# Fitting a minibinder to a transcobalamin-like domain, edit by edit

The chemical problem at this site was to cover greasy side chains while also satisfying the polar groups between them. The target, a transcobalamin-like C-terminal domain-containing protein from Bacilli, presented aromatic and aliphatic residues next to acidic ones and exposed backbone. A binder had to supply both nonpolar surface and well-aimed hydrogen bonds.

Target sequence: MKKWLFLMSASATLVACGTEATETAESINQANDLIEVTINVAVDGETIEDGSITSNVEEDAVLFDVMEASFDVEDEDGFITAINGYEQDEDANKYWLFDLNGEMAPVGAQDLELSDGDVVDFNLEELE

Starting binder, 89 residues: QELEIEPKKSMGSGKGGMYIIRARYDGKVLGLPLPISLEAARELREKAAELPKEEKIERMREAFEEMDENSPRVREARERFEEFVEEIR

In silico complex, binder last:
């Protein structure tokens, strides 16, 4: 409902960009509800084809939803088992794992709300 | 030889806290995907580094007793852990 009223406002104007300070100011620039996130997908430490993306998503977007929109994801009971056809292999202790900004995330991908500038690194790796 | 038990990284699309717990001894490795909180994962990481092998094993058994014993994932993880313990005896 209201989001596109913002767009209507934006279309009404031009552009005084920059600013907004003034933006009047307001609110009207809430078209900037988007955040920028980076997702890298690798197998054995090497980024796969089309595996590094930068995406503009809504504030508070959930990581799992972004992954499904961006990659071919398969899961079982909330665990990712394949990304873009690369499958994990429990017999070989090989799993899809991820870091958020270089550290363990506080929750799993289905509960993880992203923030502007977040970098998520998925890697299919053998546990050593 | 030292037994290492530590959370590695977050699991993929799990709900709630989802971590793989790696147990490693003498080149043998077991991965246990478990739904534990971040606090529990950090506690395992901090405490396991300093304990003798048998005490690390007992702490893991205690952790399993606090998990939902009706969860098939927890039951499978517990069974795989006990098999690993027998293998590294």
């Amino acid at each position: 409902m209201k989001k596109w009223l913002f767009l209507m406002s934006a279309s009404a104007t031009l552009v005084a960009c920059g600013t907004e300070a003034t933006e009047t100011a307001e609110s009207i620039n809430q078209a900037n509800d988007l955040i920028e996130v980076t997702i890298n997908v690798a197998v054995d430490g090497e980024t796969i084809e089309d595996g590094s993306i930068t995406s503009n998503v809504e504030e508070d977007a959930v990581l799992f939803d972004v992954m499904e929109a961006s990659f071919d994801v398969e899961d079982e009971d909330g665990f990712i088992t394949a990304i873009n056809g690369y499958e994990q292999d429990e017999d070989a202790n090989k799993y899809w794992l991820f870091d958020l900004n270089g550290e363990m995330a506080p929750v799993g991908a289905q509960d993880l709300e992203l923030s502007d500038g977040d970098v998520v690194d998925f890697n299919l790796e053998e546990l050593e | 030889q030292e037994l290492e038990i530590e959370p590695k990284k977050s699991m993929g699309s799990g709900k709630g806290g989802m971590y793989i717990i790696r147990a490693r001894y003498d080149g043998k490795v077991l991965g246990l995907p478990l739904p534990i909180s971040l606090e529990a994962a950090r506690e395992l990481r901090e405490k396991a580094a300093e304990l003798p092998k048998e005490e690390k094993i007992e702490r893991m058994r205690e952790a399993f007793e606090e998990m939902d014993e009706n969860s098939p994932r927890v039951r499978e993880a517990r069974e795989r852990f006990e098999e690993f313990v027998e293998e590294i005896r």

Every structure and binding outcome here was computed, and none was checked by experiment.

At the start, the binder's strands lay against target Tyr95, Leu97, Phe98 and Leu127, and the loop between its first two strands hydrogen-bonded to target Gly78, Gly108 and Asp111. A script chose the edits, applying each trial to the best design so far.

## Trial 1: S10T and P33K

For the S10T and P33K variant, the interface was predicted to be far worse, with no reliable pose. Binder Ser10, in strand 1, had only grazed the target, while Pro33, in strand 3, had rested on target Phe79 and Tyr95. A flexible, charged lysine may have suited that aromatic patch poorly, though the edits were not tested separately.

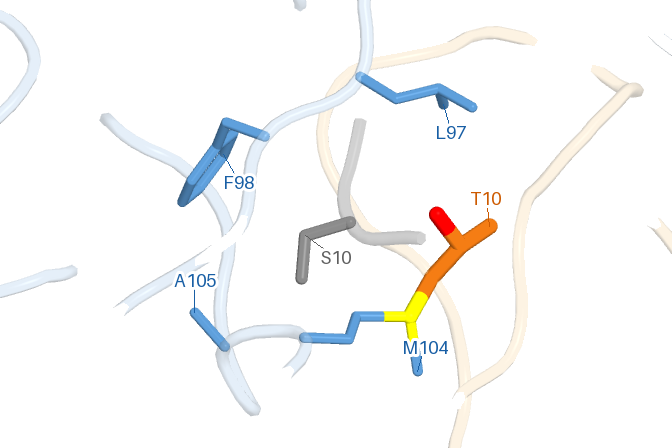
S10T near target Leu97, Phe98, Met104 and Ala105, with the old side chain gray, the new one orange and target residues blue. Only one of the repeated predictions is pictured each time, with dashes for its possible hydrogen bonds; only those that persist from model to model count as bonds in the text.

## Trial 2: V29M and L30F

With V29M and L30F included, the binder was expected to fall far short of the best design so far. In strand 3, binder Val29 had touched target Leu127 and Glu128 and made a backbone hydrogen bond to Asn93, which binder Leu30 only brushed. No trustworthy pose emerged to show which larger side chain mattered.

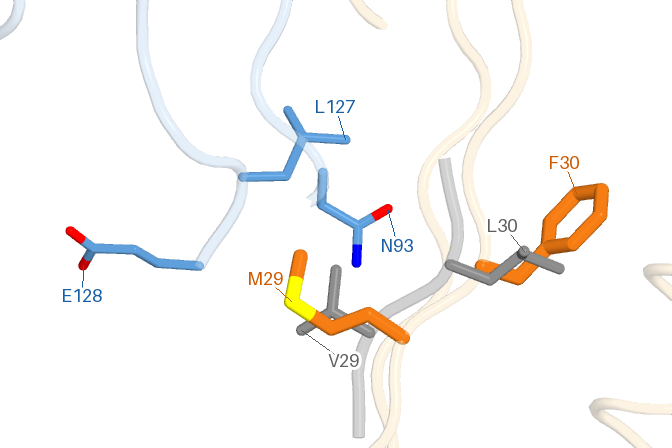
V29M and L30F, laid onto the earlier pose, near target Asn93, Leu127 and Glu128.

## Trial 3: K8A, S13P and G14T

The predicted binding outlook for K8A, S13P and G14T was negative, and the pose was uncertain. Binder Lys8 had hardly reached the target, but loop residues Ser13 and Gly14 both paired with the backbone of target Gly78. Proline lacks an amide hydrogen and threonine restricts backbone angles, so either could have disturbed that pairing.

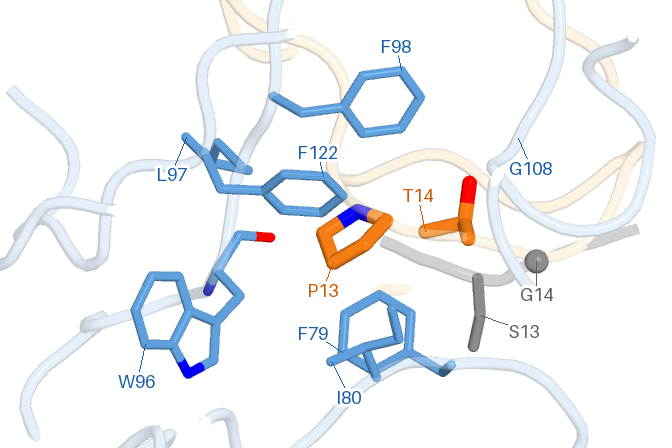
S13P and G14T near target Phe79, Ile80, Trp96 and Gly108.

## Trial 4: G17A and I20A

The G17A and I20A variant was predicted to bind far better and became the best design so far. Binder Gly17, in the loop, had made no lasting contact, whereas Ala17 met target Val107. In strand 2, Ile20 had touched target Tyr95 and Leu97, and Ala20 touched Leu97 and Leu127.

Binder Lys8, Lys9 and Met11 gained contacts with target Leu127, Glu125 and Tyr95, respectively, while binder Val29 left target Leu127 and binder Arg45 left target Met104. Trimming position 20 may have let the strands settle closer, but the two edits shared the credit.

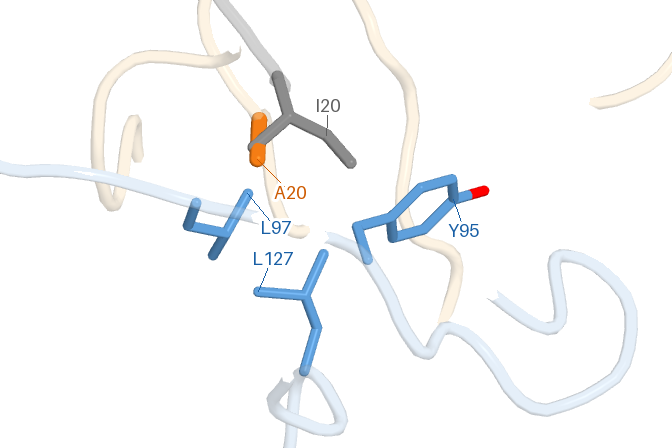
I20A beside target Tyr95, Leu97 and Leu127.

## Trial 5: V29Y

Carrying V29Y, the binder was predicted to trail the best design so far by a wide margin. Tyrosine still touched target Glu128 but lacked valine's backbone hydrogen bond to target Asn93, and binder Gly31 lost its backbone bond to target Tyr95. The ring probably shifted strand 3 away from its partners.

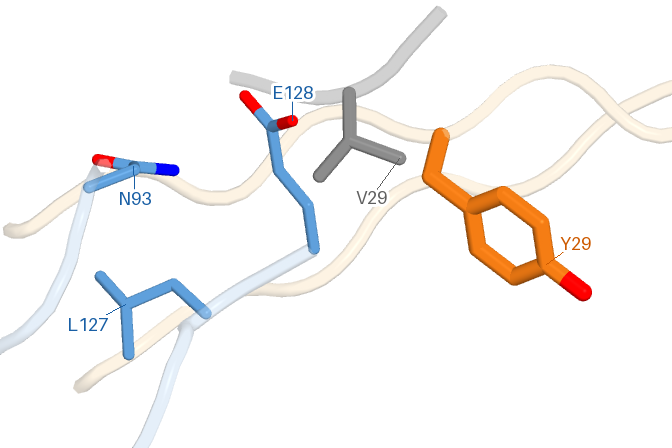
V29Y near target Asn93, Leu127 and Glu128.

## Trial 6: S10M, G16S and E76N

For S10M, G16S and E76N, the computed outlook was strongly negative, without a dependable pose. Binder Ser10 had by now been hydrogen-bonding to the backbones of target Phe98 and Ala105, and binder Gly16 to that of target Gly108. Methionine could not replace a serine hydroxyl. Removing the charge of binder Glu76 near target Glu90 looked sensible, but any benefit was hidden.

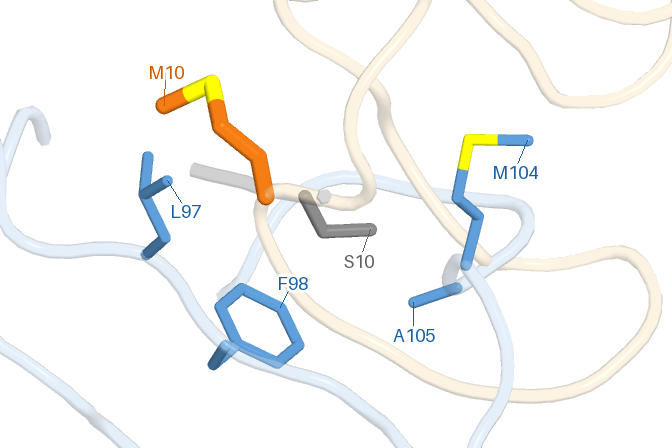
S10M, laid onto the earlier pose, near target Leu97, Phe98, Met104 and Ala105.

## Trial 7: V29A, L38I and R42D

The V29A, L38I and R42D variant had a much poorer predicted interface and could not be placed with confidence. Besides shortening binder Val29, it altered helix 1, where Leu38 had covered target Met104 and Pro106 and Arg42 had skimmed Met104. Isoleucine might have fitted that patch less well, and aspartate added negative charge near an acidic target. No single cause stood out.

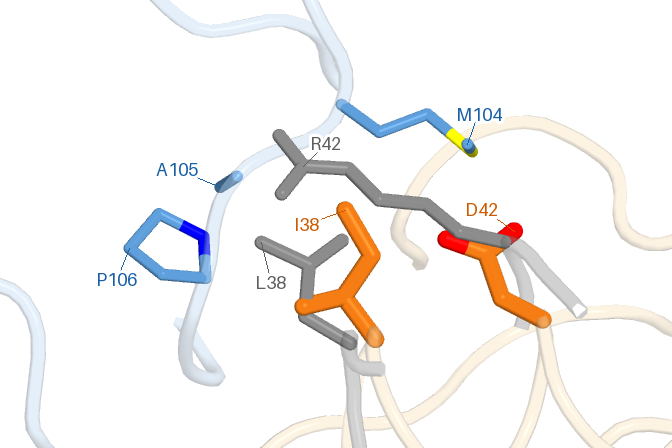
L38I and R42D near target Met104, Ala105 and Pro106.

## Trial 8: K15M

With K15M in its loop, the binder was expected to do far worse than the best design so far. Both lysine and methionine lay against target Asp111, so the contacts did not explain the drop. Losing a positive charge beside a carboxylate was one plausible cost.

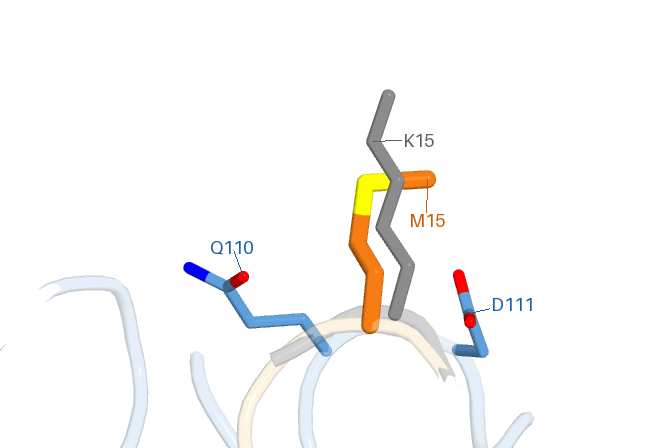
K15M beside target Gln110 and Asp111.

## Trial 9: K9Y

The modelled outlook for K9Y was sharply negative. Tyrosine kept binder Lys9's contacts with target Leu97 and Asp99 but gave up its packing and salt bridge with Glu125. Binder Ala20 also left target Leu97, and binder Ala41 left target Met104, suggesting that a bulky ring on strand 1 displaced neighbouring surfaces.

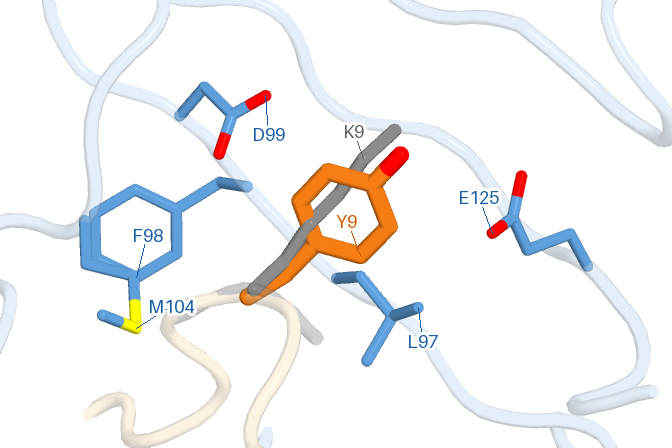
K9Y near target Leu97, Asp99 and Glu125.

## Trial 10: G16H, R22S and V29M

For the G16H, R22S and V29M variant, predicted binding was far weaker, and no firm pose was found. Binder Gly16 had paired with target Gly108, while binder Arg22 and Val29 had both met target Glu128. Serine probably could not match arginine's reach to that residue's backbone, and histidine may have crowded the loop.

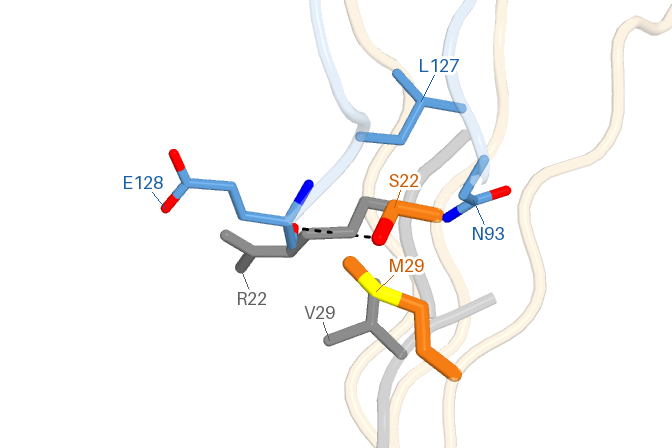
V29M and R22S near target Asn93, Leu127 and Glu128.

## Trial 11: S10G and R24L

Once S10G and R24L were included, the binder was predicted to lag far behind the best design so far, with its placement unresolved. Glycine removed the binder Ser10 side chain that had sat by target Phe98 and Ala105, and may have loosened strand 1. Leucine removed the positive charge of binder Arg24, in strand 2, beside target Glu128.

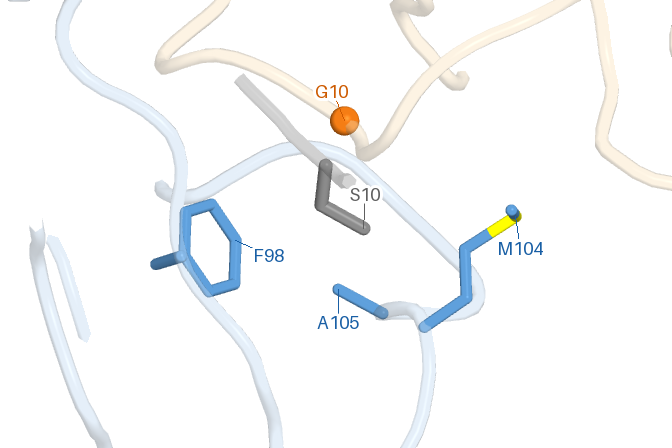
S10G near target Phe98, Met104 and Ala105.

## Trial 12: Y19I

Y19I had a strongly negative predicted outlook, and this one edit left no credible pose. Binder Tyr19, in strand 2, had leaned on target Met104 and hydrogen-bonded to the backbone of Ala105. Isoleucine was greasy but shorter and lacked a hydroxyl, so it probably could not do both jobs.

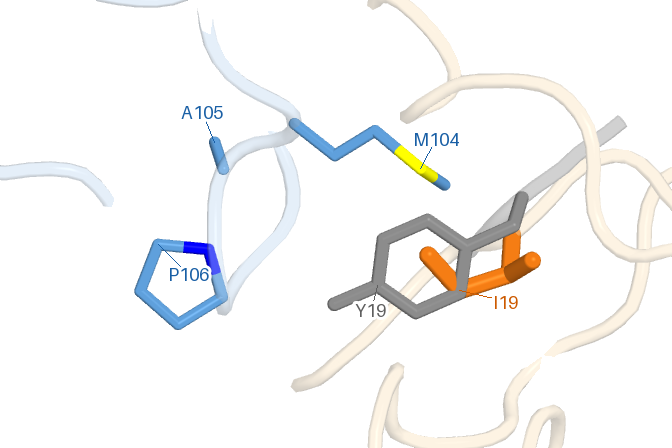
Y19I near target Met104, Ala105 and Pro106.

## Trial 13: G12A

The G12A variant was predicted to bind better and became the best design so far. Binder Gly12, in the loop, had only paired with the backbone of target Ile80. Alanine kept that bond, added one to target Trp96, and nestled against Ile80, Trp96 and Phe122. Its methyl group apparently filled a small hydrophobic hollow.

Binder Pro7 also reached target Met104. The gain came even though binder Lys8 left target Leu127, and binder Arg22 and Val29 lost their hydrogen bonds to target Glu128 and Asn93.

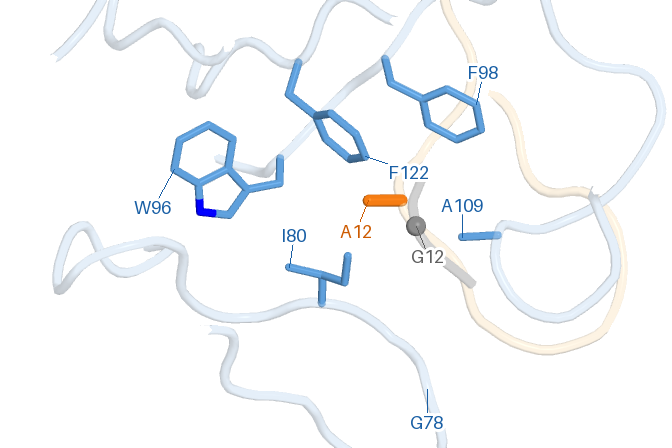
G12A among target Ile80, Trp96, Phe98 and Phe122.

## Trial 14: K15R, P33E and R73Y

With K15R, P33E and R73Y, the binder was expected to underperform the best design so far badly. Binder Arg15 formed a salt bridge with target Asp111, which lysine had only grazed in the preceding model, and binder Glu33 touched target Leu127 as proline had. However, Tyr73, in helix 3, lost arginine's contact with target Phe79, and binder Gly31 and Arg80 lost hydrogen bonds to target Asn93. The new salt bridge evidently did not compensate.

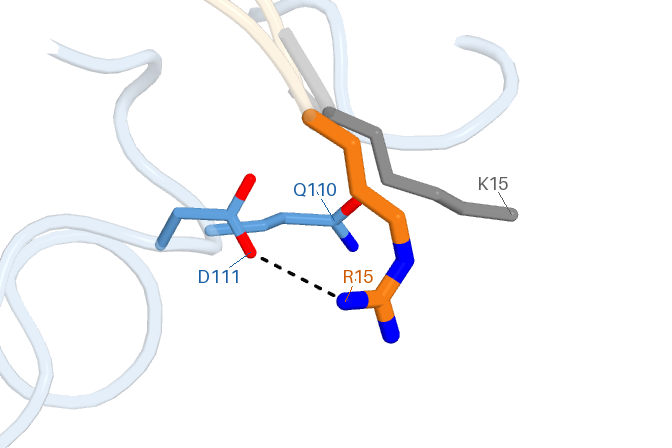
K15R beside target Gln110 and Asp111.

## Trial 15: L32A and R73F

The computed outlook for L32A and R73F was very unfavourable. Binder position 32, in strand 3, only brushed target Leu127 before and after, while Phe73 failed to keep arginine's contact with target Phe79. Binder Pro7, Ala12 and Arg80 lost contacts with target Met104, Phe122 and Asn93, respectively. Leu32 may have been supporting the binder's own fold.

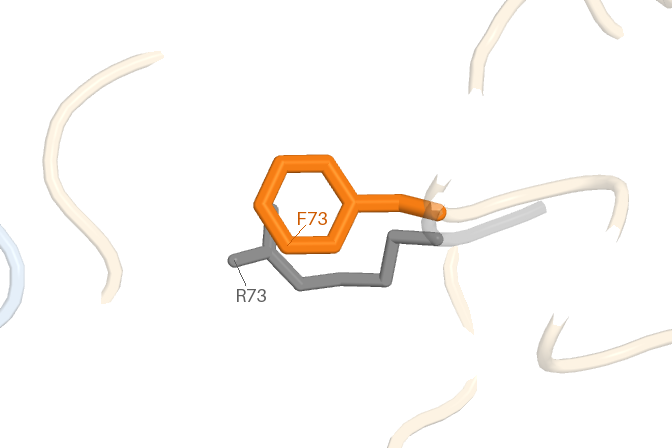
R73F, with the old binder laid onto the new pose and no target residue close enough to draw.

## Trial 16: K9A, V29T and R73F

For the K9A, V29T and R73F variant, the interface was predicted to be better, making it the best design so far. Binder Ala9 kept target Leu97 while giving up Asp99 and the Glu125 salt bridge, so that bridge was dispensable here. Binder Thr29, branched like valine, stayed on target Glu128. This time binder Phe73 did meet target Phe79, suggesting that its fit depended on the accompanying edits.

Binder Lys15 gained a backbone hydrogen bond to target Gln110, binder Pro33 reached target Tyr95, and binder Ala20 left target Leu97. None of the edits could be credited alone.

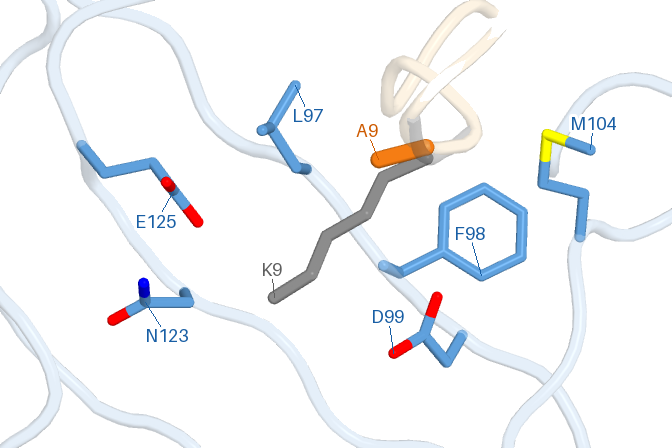
K9A near target Leu97, Asp99 and Glu125.

## Trial 17: G14Y

With G14Y present, the binder was predicted to fall well below the best design so far, by a large margin. Binder Gly14 had paired with the backbones of target Gly78, Ala109 and Gln110. Tyrosine added contacts with target Phe64 and Asp75, including a hydrogen bond to the latter, but kept only the Gly78 backbone pairing. Binder Lys15 lost its packing on target Gln110 and salt bridge to Asp111, and binder Gly16 lost its bond to target Asp111. The ring seemed to pry the loop loose.

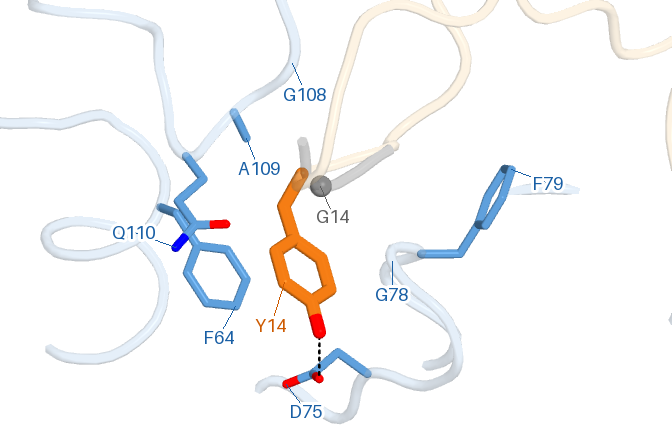
G14Y near target Phe64, Asp75, Gly78, Ala109 and Gln110.

## Trial 18: S13Y, Y19F and T29R

The predicted outlook for S13Y, Y19F and T29R was heavily negative, with no settled pose. Binder Ser13 had touched target Phe79 and paired with Ala109, and binder Thr29 had met target Glu128. Both became much bulkier, while Phe19 lacked the hydroxyl that had presumably bonded to target Ala105. Any of these could have contributed.

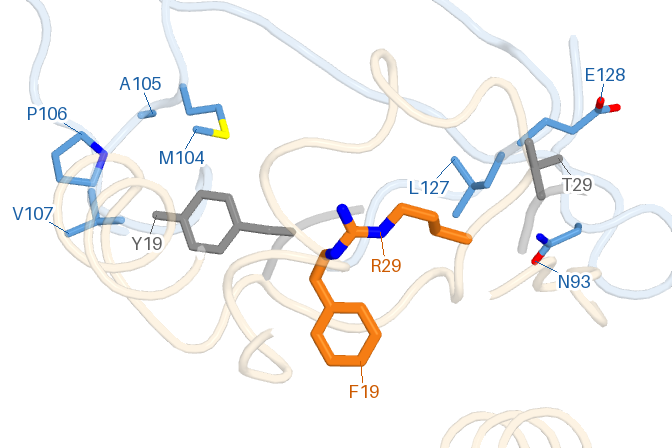
Y19F and T29R, laid onto the earlier pose, near target Met104, Ala105, Leu127 and Glu128.

## Trial 19: S10T, M18A and R22K

The S10T, M18A and R22K variant was predicted to bind far worse. Binder Thr10 kept serine's hydrogen bonds and added packing on target Ala105. Binder Ala18 lost methionine's contact with target Phe79, and binder Lys22 lost arginine's with target Glu128. Those losses seemed the likelier cause, even though binder Met11 now reached target Phe79.

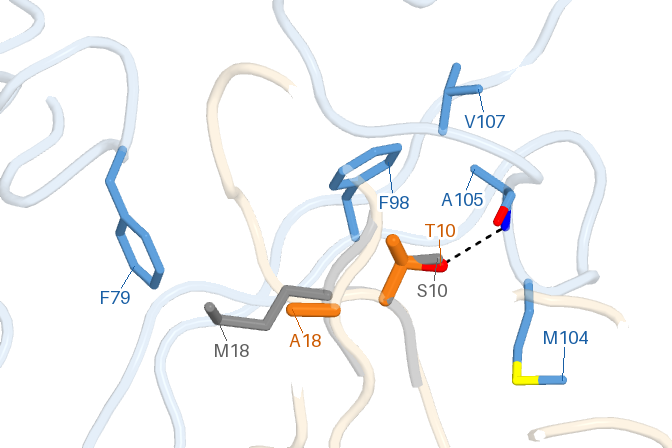
S10T and M18A near target Phe79, Phe98, Ala105 and Val107.

## The resulting design

The best design overall came from trial 16 and carried K9A, G12A, G17A, I20A, V29T and R73F. It was predicted to bind far better than the start, with a confidently modelled interface.

Final sequence: QELEIEPKASMASGKGAMYAIRARYDGKTLGLPLPISLEAARELREKAAELPKEEKIERMREAFEEMDENSPFVREARERFEEFVEEIR

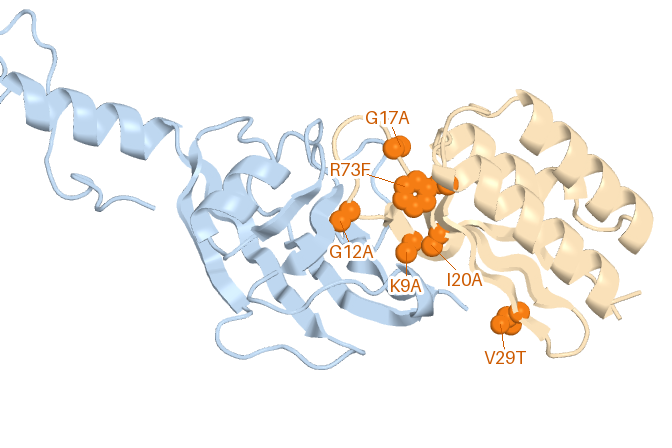
The final complex, with the target pale blue, the binder pale orange and the changed side chains as orange spheres.

## What this target wanted

The predictions favoured a binder whose first strand and following loop lay close enough to pair with the target's backbone. Binder Ser10 bonded to target Phe98 and Ala105, and binder residues 12 to 16 to target Gly78, Ile80, Trp96 and Ala109 through Asp111. Small side chains suited this fit, most clearly alanine at 12 and glycine at 14. Alanines at 9, 17 and 20 were favoured only in combinations.

Around that core, the predictions favoured keeping binder Tyr19 against target Met104 and Ala105, Lys15 beside target Asp111, and a compact, branched residue at 29. Nonpolar cover came from binder Met11 and Pro33 on target Tyr95 and Leu127, Met18 and Phe73 on target Phe79, and Leu38 on target Met104 and Pro106, although these were not tested singly.

The changes to avoid, by these predictions, were bulky rings at binder positions 9, 14 and 29 and purely greasy replacements at 15 and 19. New side-chain contacts did not pay when backbone hydrogen bonds were lost along the way.